# Side-chain replacements in a minibinder against a Streptomyces DF family (seleno)protein

A loop cysteine, flanked by small and hydrophobic residues, marked the site addressed on the target, a DF family (seleno)protein from an unclassified Streptomyces. All structures and binding outcomes described here came from computational prediction, and none was measured.

Target sequence, possibly a single domain of the protein: MNVEVLVIPDCPHSEPAAARVRQVLTELGLDDVEVSTRVITDQVQAERTGFTGSPTLLIDGHDPFTEPGRQAGLACRVYRTPDGFSGLPSPGQLRQALTSEPSQTRGDTRTGRVHEGKHGP

Starting minibinder, 88 residues: SPLVLAGRLLLAILYYNNPDVAKFFEEMGIIDGKKGGKKYKYKLMKRTFMNMTDDSFREMLKYLLEKLGDKLSEEDRKFFEEVIKELQ

Backbone model:
């Protein structure tokens, strides 16, 4: 699993976003997952990466919080959270996103024999 | 929609000119109030409001009116109510 936090140079959330992602990964027992930060500097780069505002989270190249019609661009990201609106996803939203991306992060369990239909080892 | 476009722009202007609106967005953590020049933050929030989906923008306006309606002029409140109706 690869986690990227995409930010603009002047958005102040680069450190808080990465820190919240790392904290949630620790809570999930996924301490060995690398979290990288990437700075998006222009519209072409935003389009190419699927960056729709700072911060954008990519789990294996996919934004789990994408919305139909959201445009790539150098802006702040507005997240709808259980308590209203925020510049970051809630910890609960992050937990769900980090455990709900199996096709990207992982071998699909449908191929369970790959790891062994038996317990192995 | 010209009305919805004007609503997005008005909210950016209020962010720039109304300290209660600026504080509202800064306290939600959408933008850092402690960093950056005022003109830069205005441009950033303008792009932010322009890039929101219509559904998210409508819900943001409802939330703004609920939490800050008494800090807005009657004219601005009524204008945002019209924008919300347009987006329903």
């Amino acid at each position: 699993m690869n986690v990227e936090v995409l930010v603009i140079p002047d958005c102040p959330h680069s450190e808080p976003a990465a820190a919240r992602v790392r904290q949630v990964l620790t809570e999930l027992g996924l301490d060995d997952v690398e979290v990288s930060t990437r700075v998006i500097t222009d519209q072409v780069q935003a389009e190419r990466t699927g960056f729709t505002g700072s911060p954008t989270l990519l789990i294996d190249g996919h934004d789990p919080f994408t919305e139909p019609g959201r445009q790539a661009g150098l802006a702040c990201r507005v997240y709808r959270t259980p308590d209203g609106f925020s510049g970051l996803p809630s910890p609960g939203q992050l937990r769900q996103a980090l455990t709900s991306e199996p096709s990207q992060t992982r071998g699909d369990t449908r191929t369970g024999r790959v790891h062994e239909g038996k317990h192995g080892p | 929609s010209p009305l919805v476009l004007a609503g997005r722009l008005l909210l950016a202007i209020l962010y720039y000119n109304n300290p209660d609106v600026a504080k509202f967005f800064e306290e939600m953590g959408i933008i850092d109030g402690k960093k950056g020049g005022k003109k830069y933050k205005y441009k950033l929030m303008k792009r932010t409001f322009m890039n929101m989906t219509d559904d998210s923008f409508r819900e943001m306006l409802k939330y703004l009116l609920e939490k800050l309606g008494d800090k807005l002029s009657e004219e601005d409140r009524k204008f945002f109510e019209e924008v919300i109706k347009e987006l329903q």

Each round introduced one or more replacements into the template, meaning the best design up to that point, and was judged against it. Replacements always refer to the binder.

## Helix 3 and the target surface from Cys76 to Phe85

In round 1, with T48F, predicted affinity for the target fell sharply. Thr48, in the binder's third helix, had rested against target Cys76 and hydrogen-bonded to its backbone. The variant could not be placed reliably on the target. Phenylalanine lacks a hydroxyl and is much larger, so either the missing bond or crowding may have been responsible.

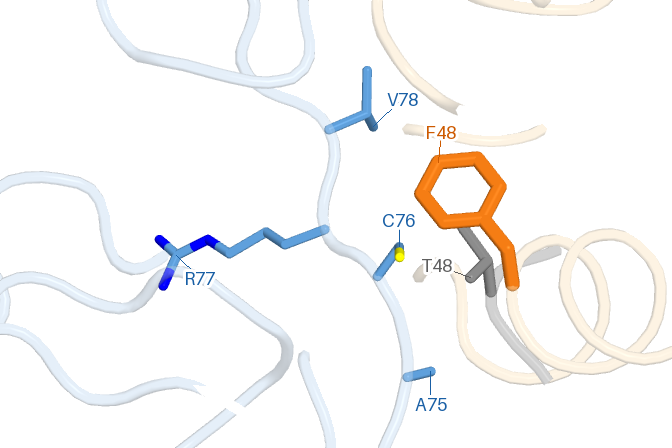
T48F beside target Ala75, Cys76, Arg77 and Val78, with the old side chain in gray, the new one in orange and target residues in blue. The close-ups each come from a single predicted structure, whose polar contacts are dashed; the text follows the consensus of the predictions, so the two can differ.

In round 2, grafting L44Q onto the template greatly loosened its modelled grip. Binder Leu44 had lain against target Ile8, Ala75 and Cys76. Glutamine instead hydrogen-bonded to the backbone of target Leu74, while binder Arg47 lost its own bond there. A new salt bridge from binder Lys35 to target Asp10 apparently could not offset the loss of hydrophobic contact.

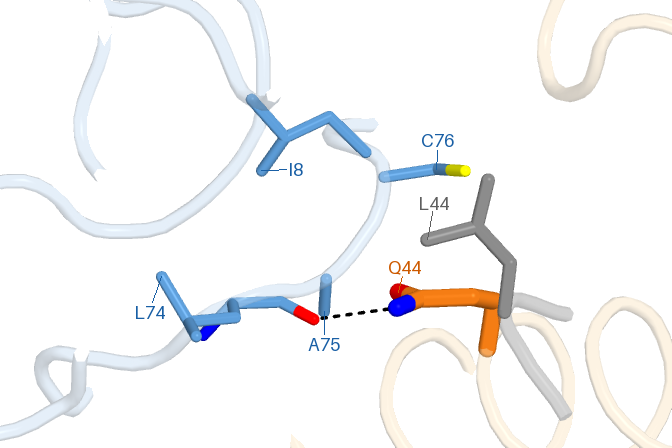
L44Q beside target Ile8, Leu74, Ala75 and Cys76.

The M28A+T48V variant of round 3 was predicted to bind far less avidly than the template. Binder Met28 had contacted target Phe85 and shared a backbone hydrogen bond with target Gly87. Alanine removed most of that side chain, while valine kept the shape of binder Thr48 without its hydroxyl. No dependable complex emerged, and the two effects could not be separated.

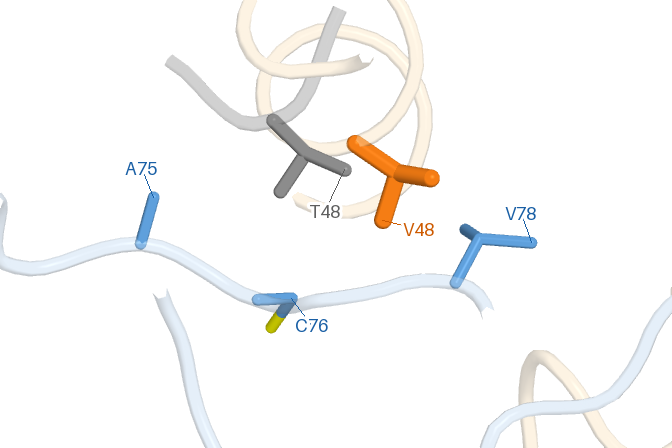
T48V beside target Ala75, Cys76 and Val78.

In round 4, the M60A+Y63D change hurt computed binding severely. Met60 and Tyr63, in binder helix 4, had both leaned on target Phe85. Ala60 still reached the ring and binder Glu59 joined it, but Asp63 only grazed it. Exchanging two large side chains for a small one and a charged one probably left the ring poorly covered.

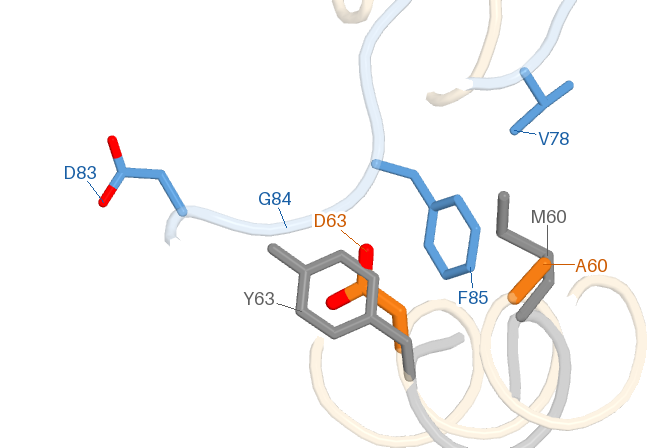
M60A+Y63D beside target Val78, Asp83, Gly84 and Phe85.

Incorporating M45K in round 5 was expected to reduce affinity greatly. Binder Met45 had made only glancing contact with target Cys76, and the variant had no trustworthy placement, so contacts did not explain the loss. A charge may have been poorly tolerated at the interface or within the binder's own fold.

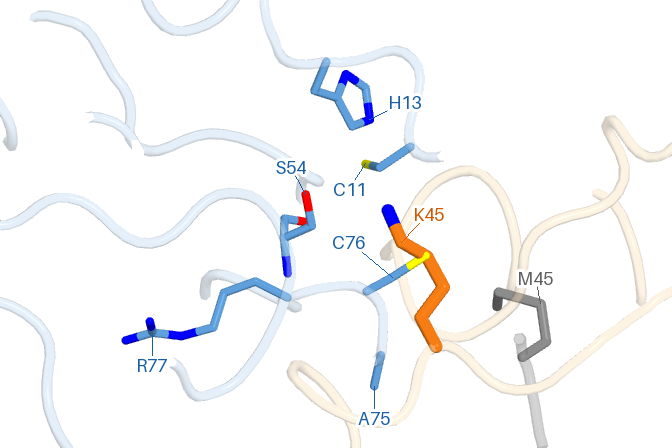
M45K, overlaid on the earlier design's pose, near target Cys11, His13, Cys76 and Arg77.

## The binder's loops and the polar rim

With G29N+M52Y in round 6, predicted affinity dropped steeply. Asn29 kept the glycine's backbone hydrogen bond to target His13, lay against that residue and added a backbone bond to target Gly87. Tyr52 touched target Val78, as methionine had. These contacts offered no explanation, although either replacement could have strained its loop.

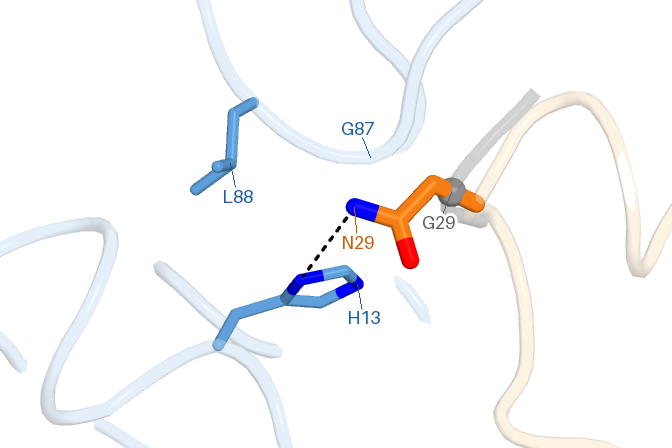
G29N beside target His13, Gly87 and Leu88.

In round 7, adding T48F+T53Y to the template weakened its computed hold considerably. The binder shifted, and Phe48 met target His13, Cys76 and Val78 without threonine's bond to the Cys76 backbone. Tyr53 stayed against target Arg70 but traded a hydrogen bond with target Glu67 for one with the Gln71 backbone. Binder Ile30, Asp32 and Leu44 parted from target Val78, Pro12 and Ala75, respectively, suggesting that the added bulk disturbed the wider fit.

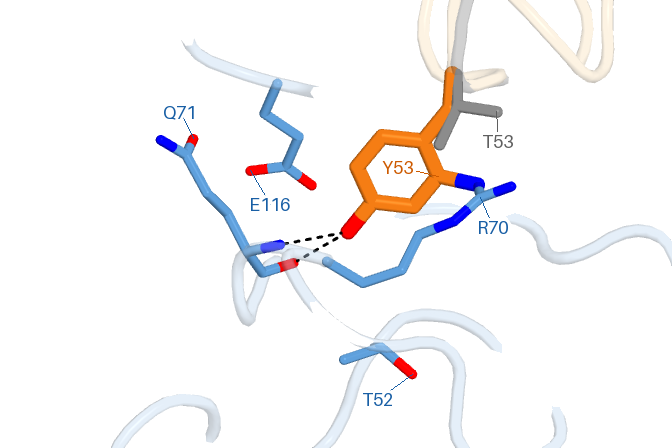
T53Y near target Thr52, Arg70 and Gln71, with the old binder overlaid on the new pose.

The Y40E variant of round 8 was predicted to bind about as well as the template. Tyr40, in binder helix 3, had touched target Asp10, whereas glutamate found no lasting partner. That contact therefore seemed dispensable, but the replacement was not retained.

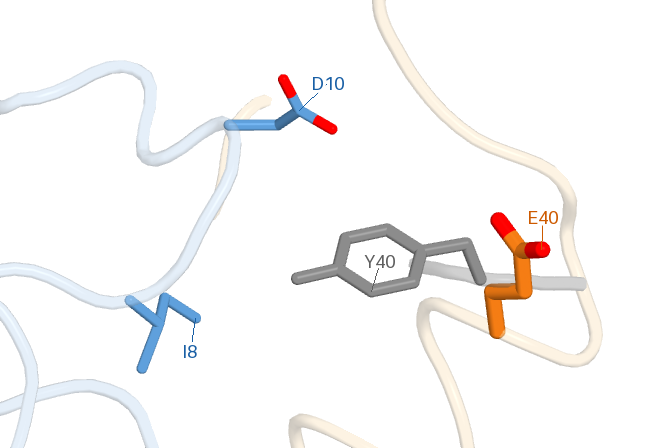
Y40E beside target Ile8 and Asp10.

In round 9, the E59S change was neutral for modelled binding. Glu59, in binder helix 4, had only brushed target Arg80 and Phe85, and serine formed a hydrogen bond to Arg80. Such a bond competes with water and may have yielded little net gain. The template kept Glu59.

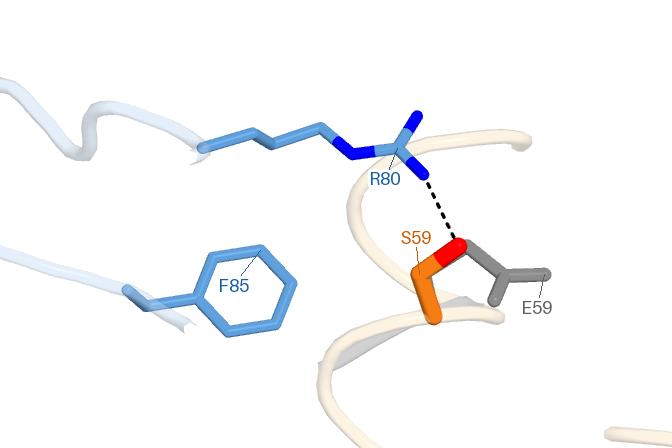
E59S beside target Arg80 and Phe85.

Incorporating T53R in round 10 left predicted affinity essentially unaltered. Arginine touched target Glu67 but lost threonine's hydrogen bond to it and the contact with target Arg70. Binder Tyr63 also left target Phe85. New contacts from binder Leu44, Arg47 and Asn51 to target Leu74, Gly73 and Thr52 may have compensated. The starting design remained the template.

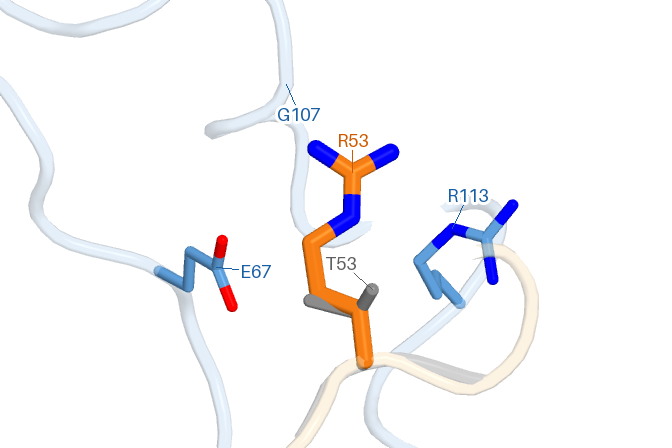
T53R near target Glu67, Gly107 and Arg113, with the old binder overlaid on the new pose.

## The nonpolar surface at Ala75, Val78 and Phe85

With I30F in round 11, affinity was predicted to decrease greatly. Ile30, in the loop after binder helix 2, had fitted against target Val78 and Ser86. Phenylalanine kept both and also reached target Cys76 and Gly87. Lost contacts thus could not account for the result, and the rigid ring may simply have suited the space less well.

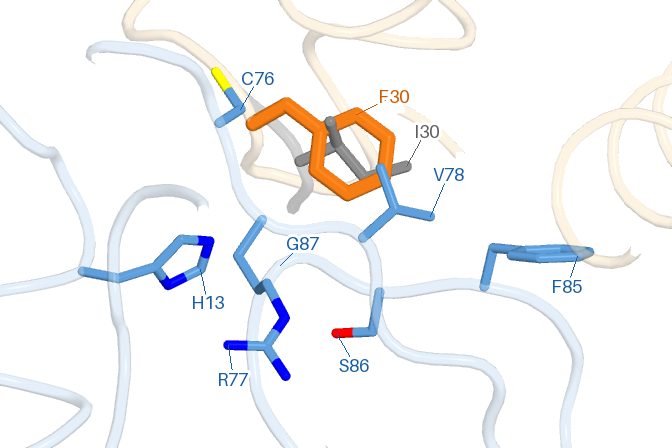
I30F beside target Cys76, Val78, Ser86 and Gly87.

In round 12, grafting R47I+Y63F onto the template improved its predicted grip. Ile47 gave up arginine's hydrogen bond to the backbone of target Leu74 and settled against target Ala75. Phe63 kept tyrosine's contact with target Phe85 and extended it to Gly84. Both replacements plausibly matched nonpolar surfaces better, though neither was tested alone. This variant became the template.

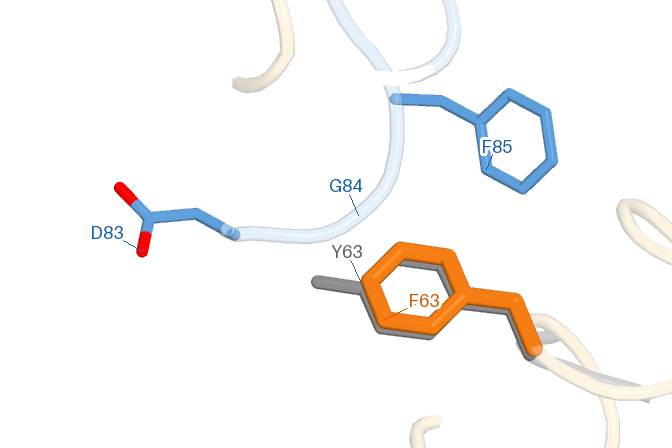
Y63F beside target Asp83, Gly84 and Phe85.

The F63V variant of round 13 was expected to bind less avidly than the new template. Valine still met target Phe85 but no longer reached Gly84, and binder Met28 lost its backbone bond to target Gly87. Despite contacts gained by binder Lys35 and Glu59, the shorter side chain seemed a poorer cover for this target loop, and Phe63 was kept.

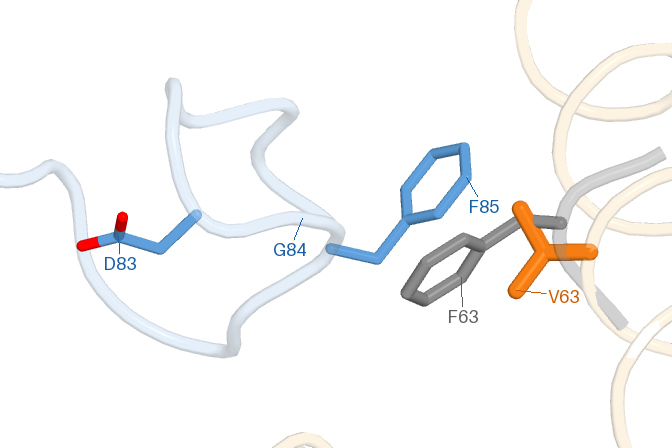
F63V beside target Asp83, Gly84 and Phe85.

## The Glu67 loop, His13 and neighboring contacts

In round 14, the T53S change helped computed binding. Serine preserved the hydrogen bond to target Glu67 and lay against target Gly69 in place of Arg70, while binder Asn51 gained a backbone-to-backbone bond with target Gln71. Removing threonine's methyl group may have let the two chains settle together more closely. The template now carried R47I+T53S+Y63F.

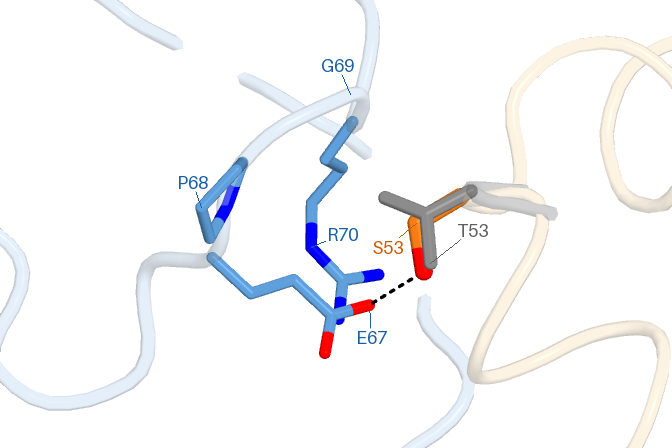
T53S beside target Glu67, Pro68, Gly69 and Arg70.

Incorporating G29F in round 15 reduced predicted affinity drastically. Phe29 maintained the backbone bond to target His13 and reached target Cys76, Val78 and Gly87. However, binder Ile30 lost target Val78 and Ser86, and binder Ile31 lost Cys76. The ring appeared to displace its own neighbors from the surface.

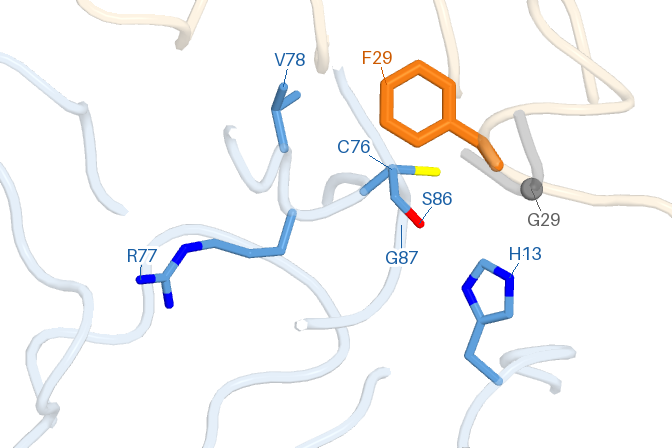
G29F beside target His13, Cys76, Val78, Ser86 and Gly87.

With I47R+M60L in round 16, modelled affinity stayed about level. Arg47 exchanged the contact with target Ala75 for its former bond to the Leu74 backbone, and Leu60 met target Phe85 as methionine had. This hinted that position 47 could use either chemistry, although offsetting effects were not excluded. Neither replacement was carried forward.

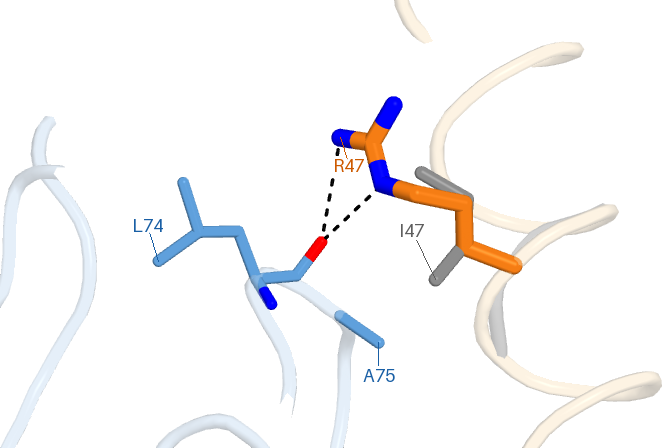
I47R beside target Leu74 and Ala75.

In round 17, placing M28L+S56E on the template left its predicted grip about the same. Leu28 preserved the contacts with target Phe85 and Gly87 and added a backbone bond to Ser86. Glu56 formed a salt bridge with target Arg70 but brought a like charge near target Glu67, which lost its hydrogen bonds to binder positions 53 and 56. Gains and losses may have cancelled, and the template was unchanged.

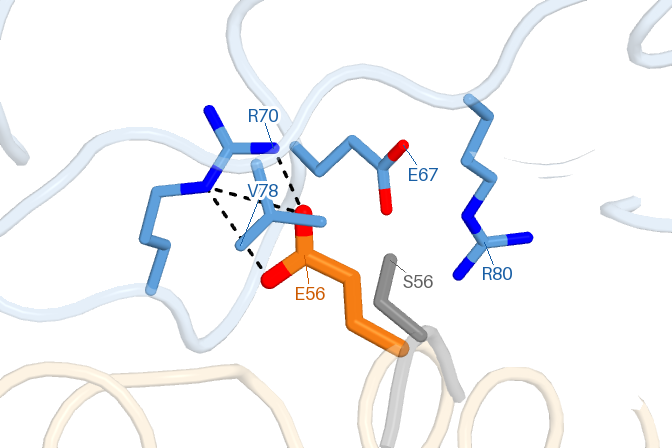
S56E beside target Glu67, Arg70, Val78 and Arg80.

The I30K variant of round 18 was computed to bind far less avidly than the template. Lys30 abandoned target Val78 and Ser86 for target His13, which it touched and hydrogen-bonded through the backbone. Binder Ser53 also parted from target Gly69. A long, charged side chain was probably a poor substitute for compact isoleucine on this largely nonpolar surface.

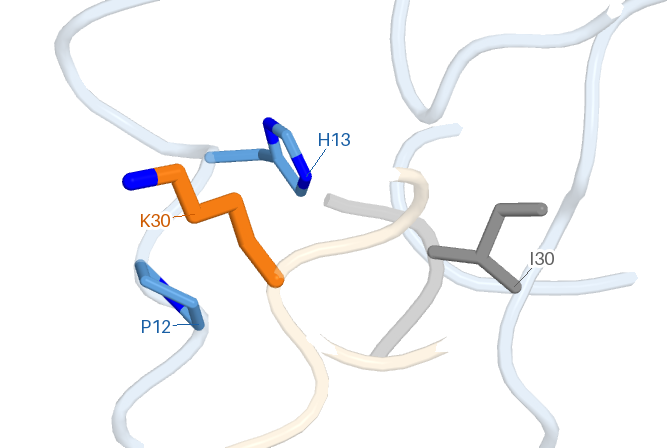
I30K near target Pro12 and His13, with the old binder overlaid on the new pose.

## The whole interface

The best design overall was that of round 14, which carried R47I+T53S+Y63F. It was predicted to bind better than the starting design, and its interface was modelled with confidence.

Final sequence: SPLVLAGRLLLAILYYNNPDVAKFFEEMGIIDGKKGGKKYKYKLMKITFMNMSDDSFREMLKFLLEKLGDKLSEEDRKFFEEVIKELQ

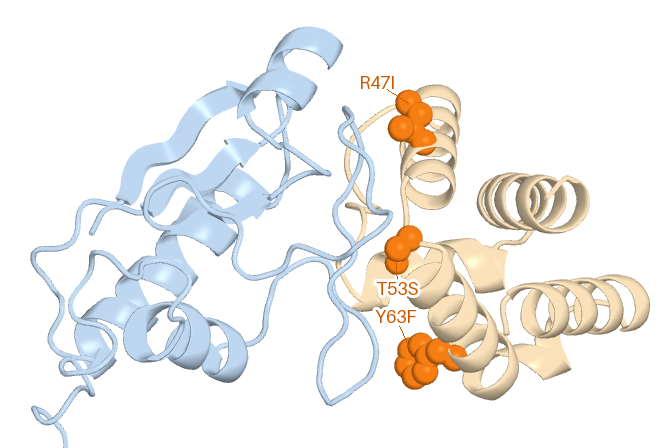
The final complex, with the target in pale blue, the binder in pale orange and the side chains changed by R47I+T53S+Y63F as orange spheres.

The predictions favored closely fitted, largely nonpolar side chains along target Ala75, Cys76 and Val78: leucine at binder position 44, isoleucine at 30, methionine at 45, and threonine at 48 with its bond to the Cys76 backbone. Glycine was preferred at 29. Target Phe85 was best served by phenylalanine at binder position 63 and sizeable hydrophobic residues at 28 and 60, where leucine appeared acceptable in paired replacements. Opposite target Glu67, the small hydrogen-bonding serine did best at 53, while binder positions 40, 59 and probably 47 and 56 allowed some latitude.

The predictions disfavored aromatic bulk at binder positions 29, 30 and 48, lysine at 30 or 45, a polar amide at 44, and thinner cover over target Phe85. Additional contacts alone were no guarantee of better predicted binding.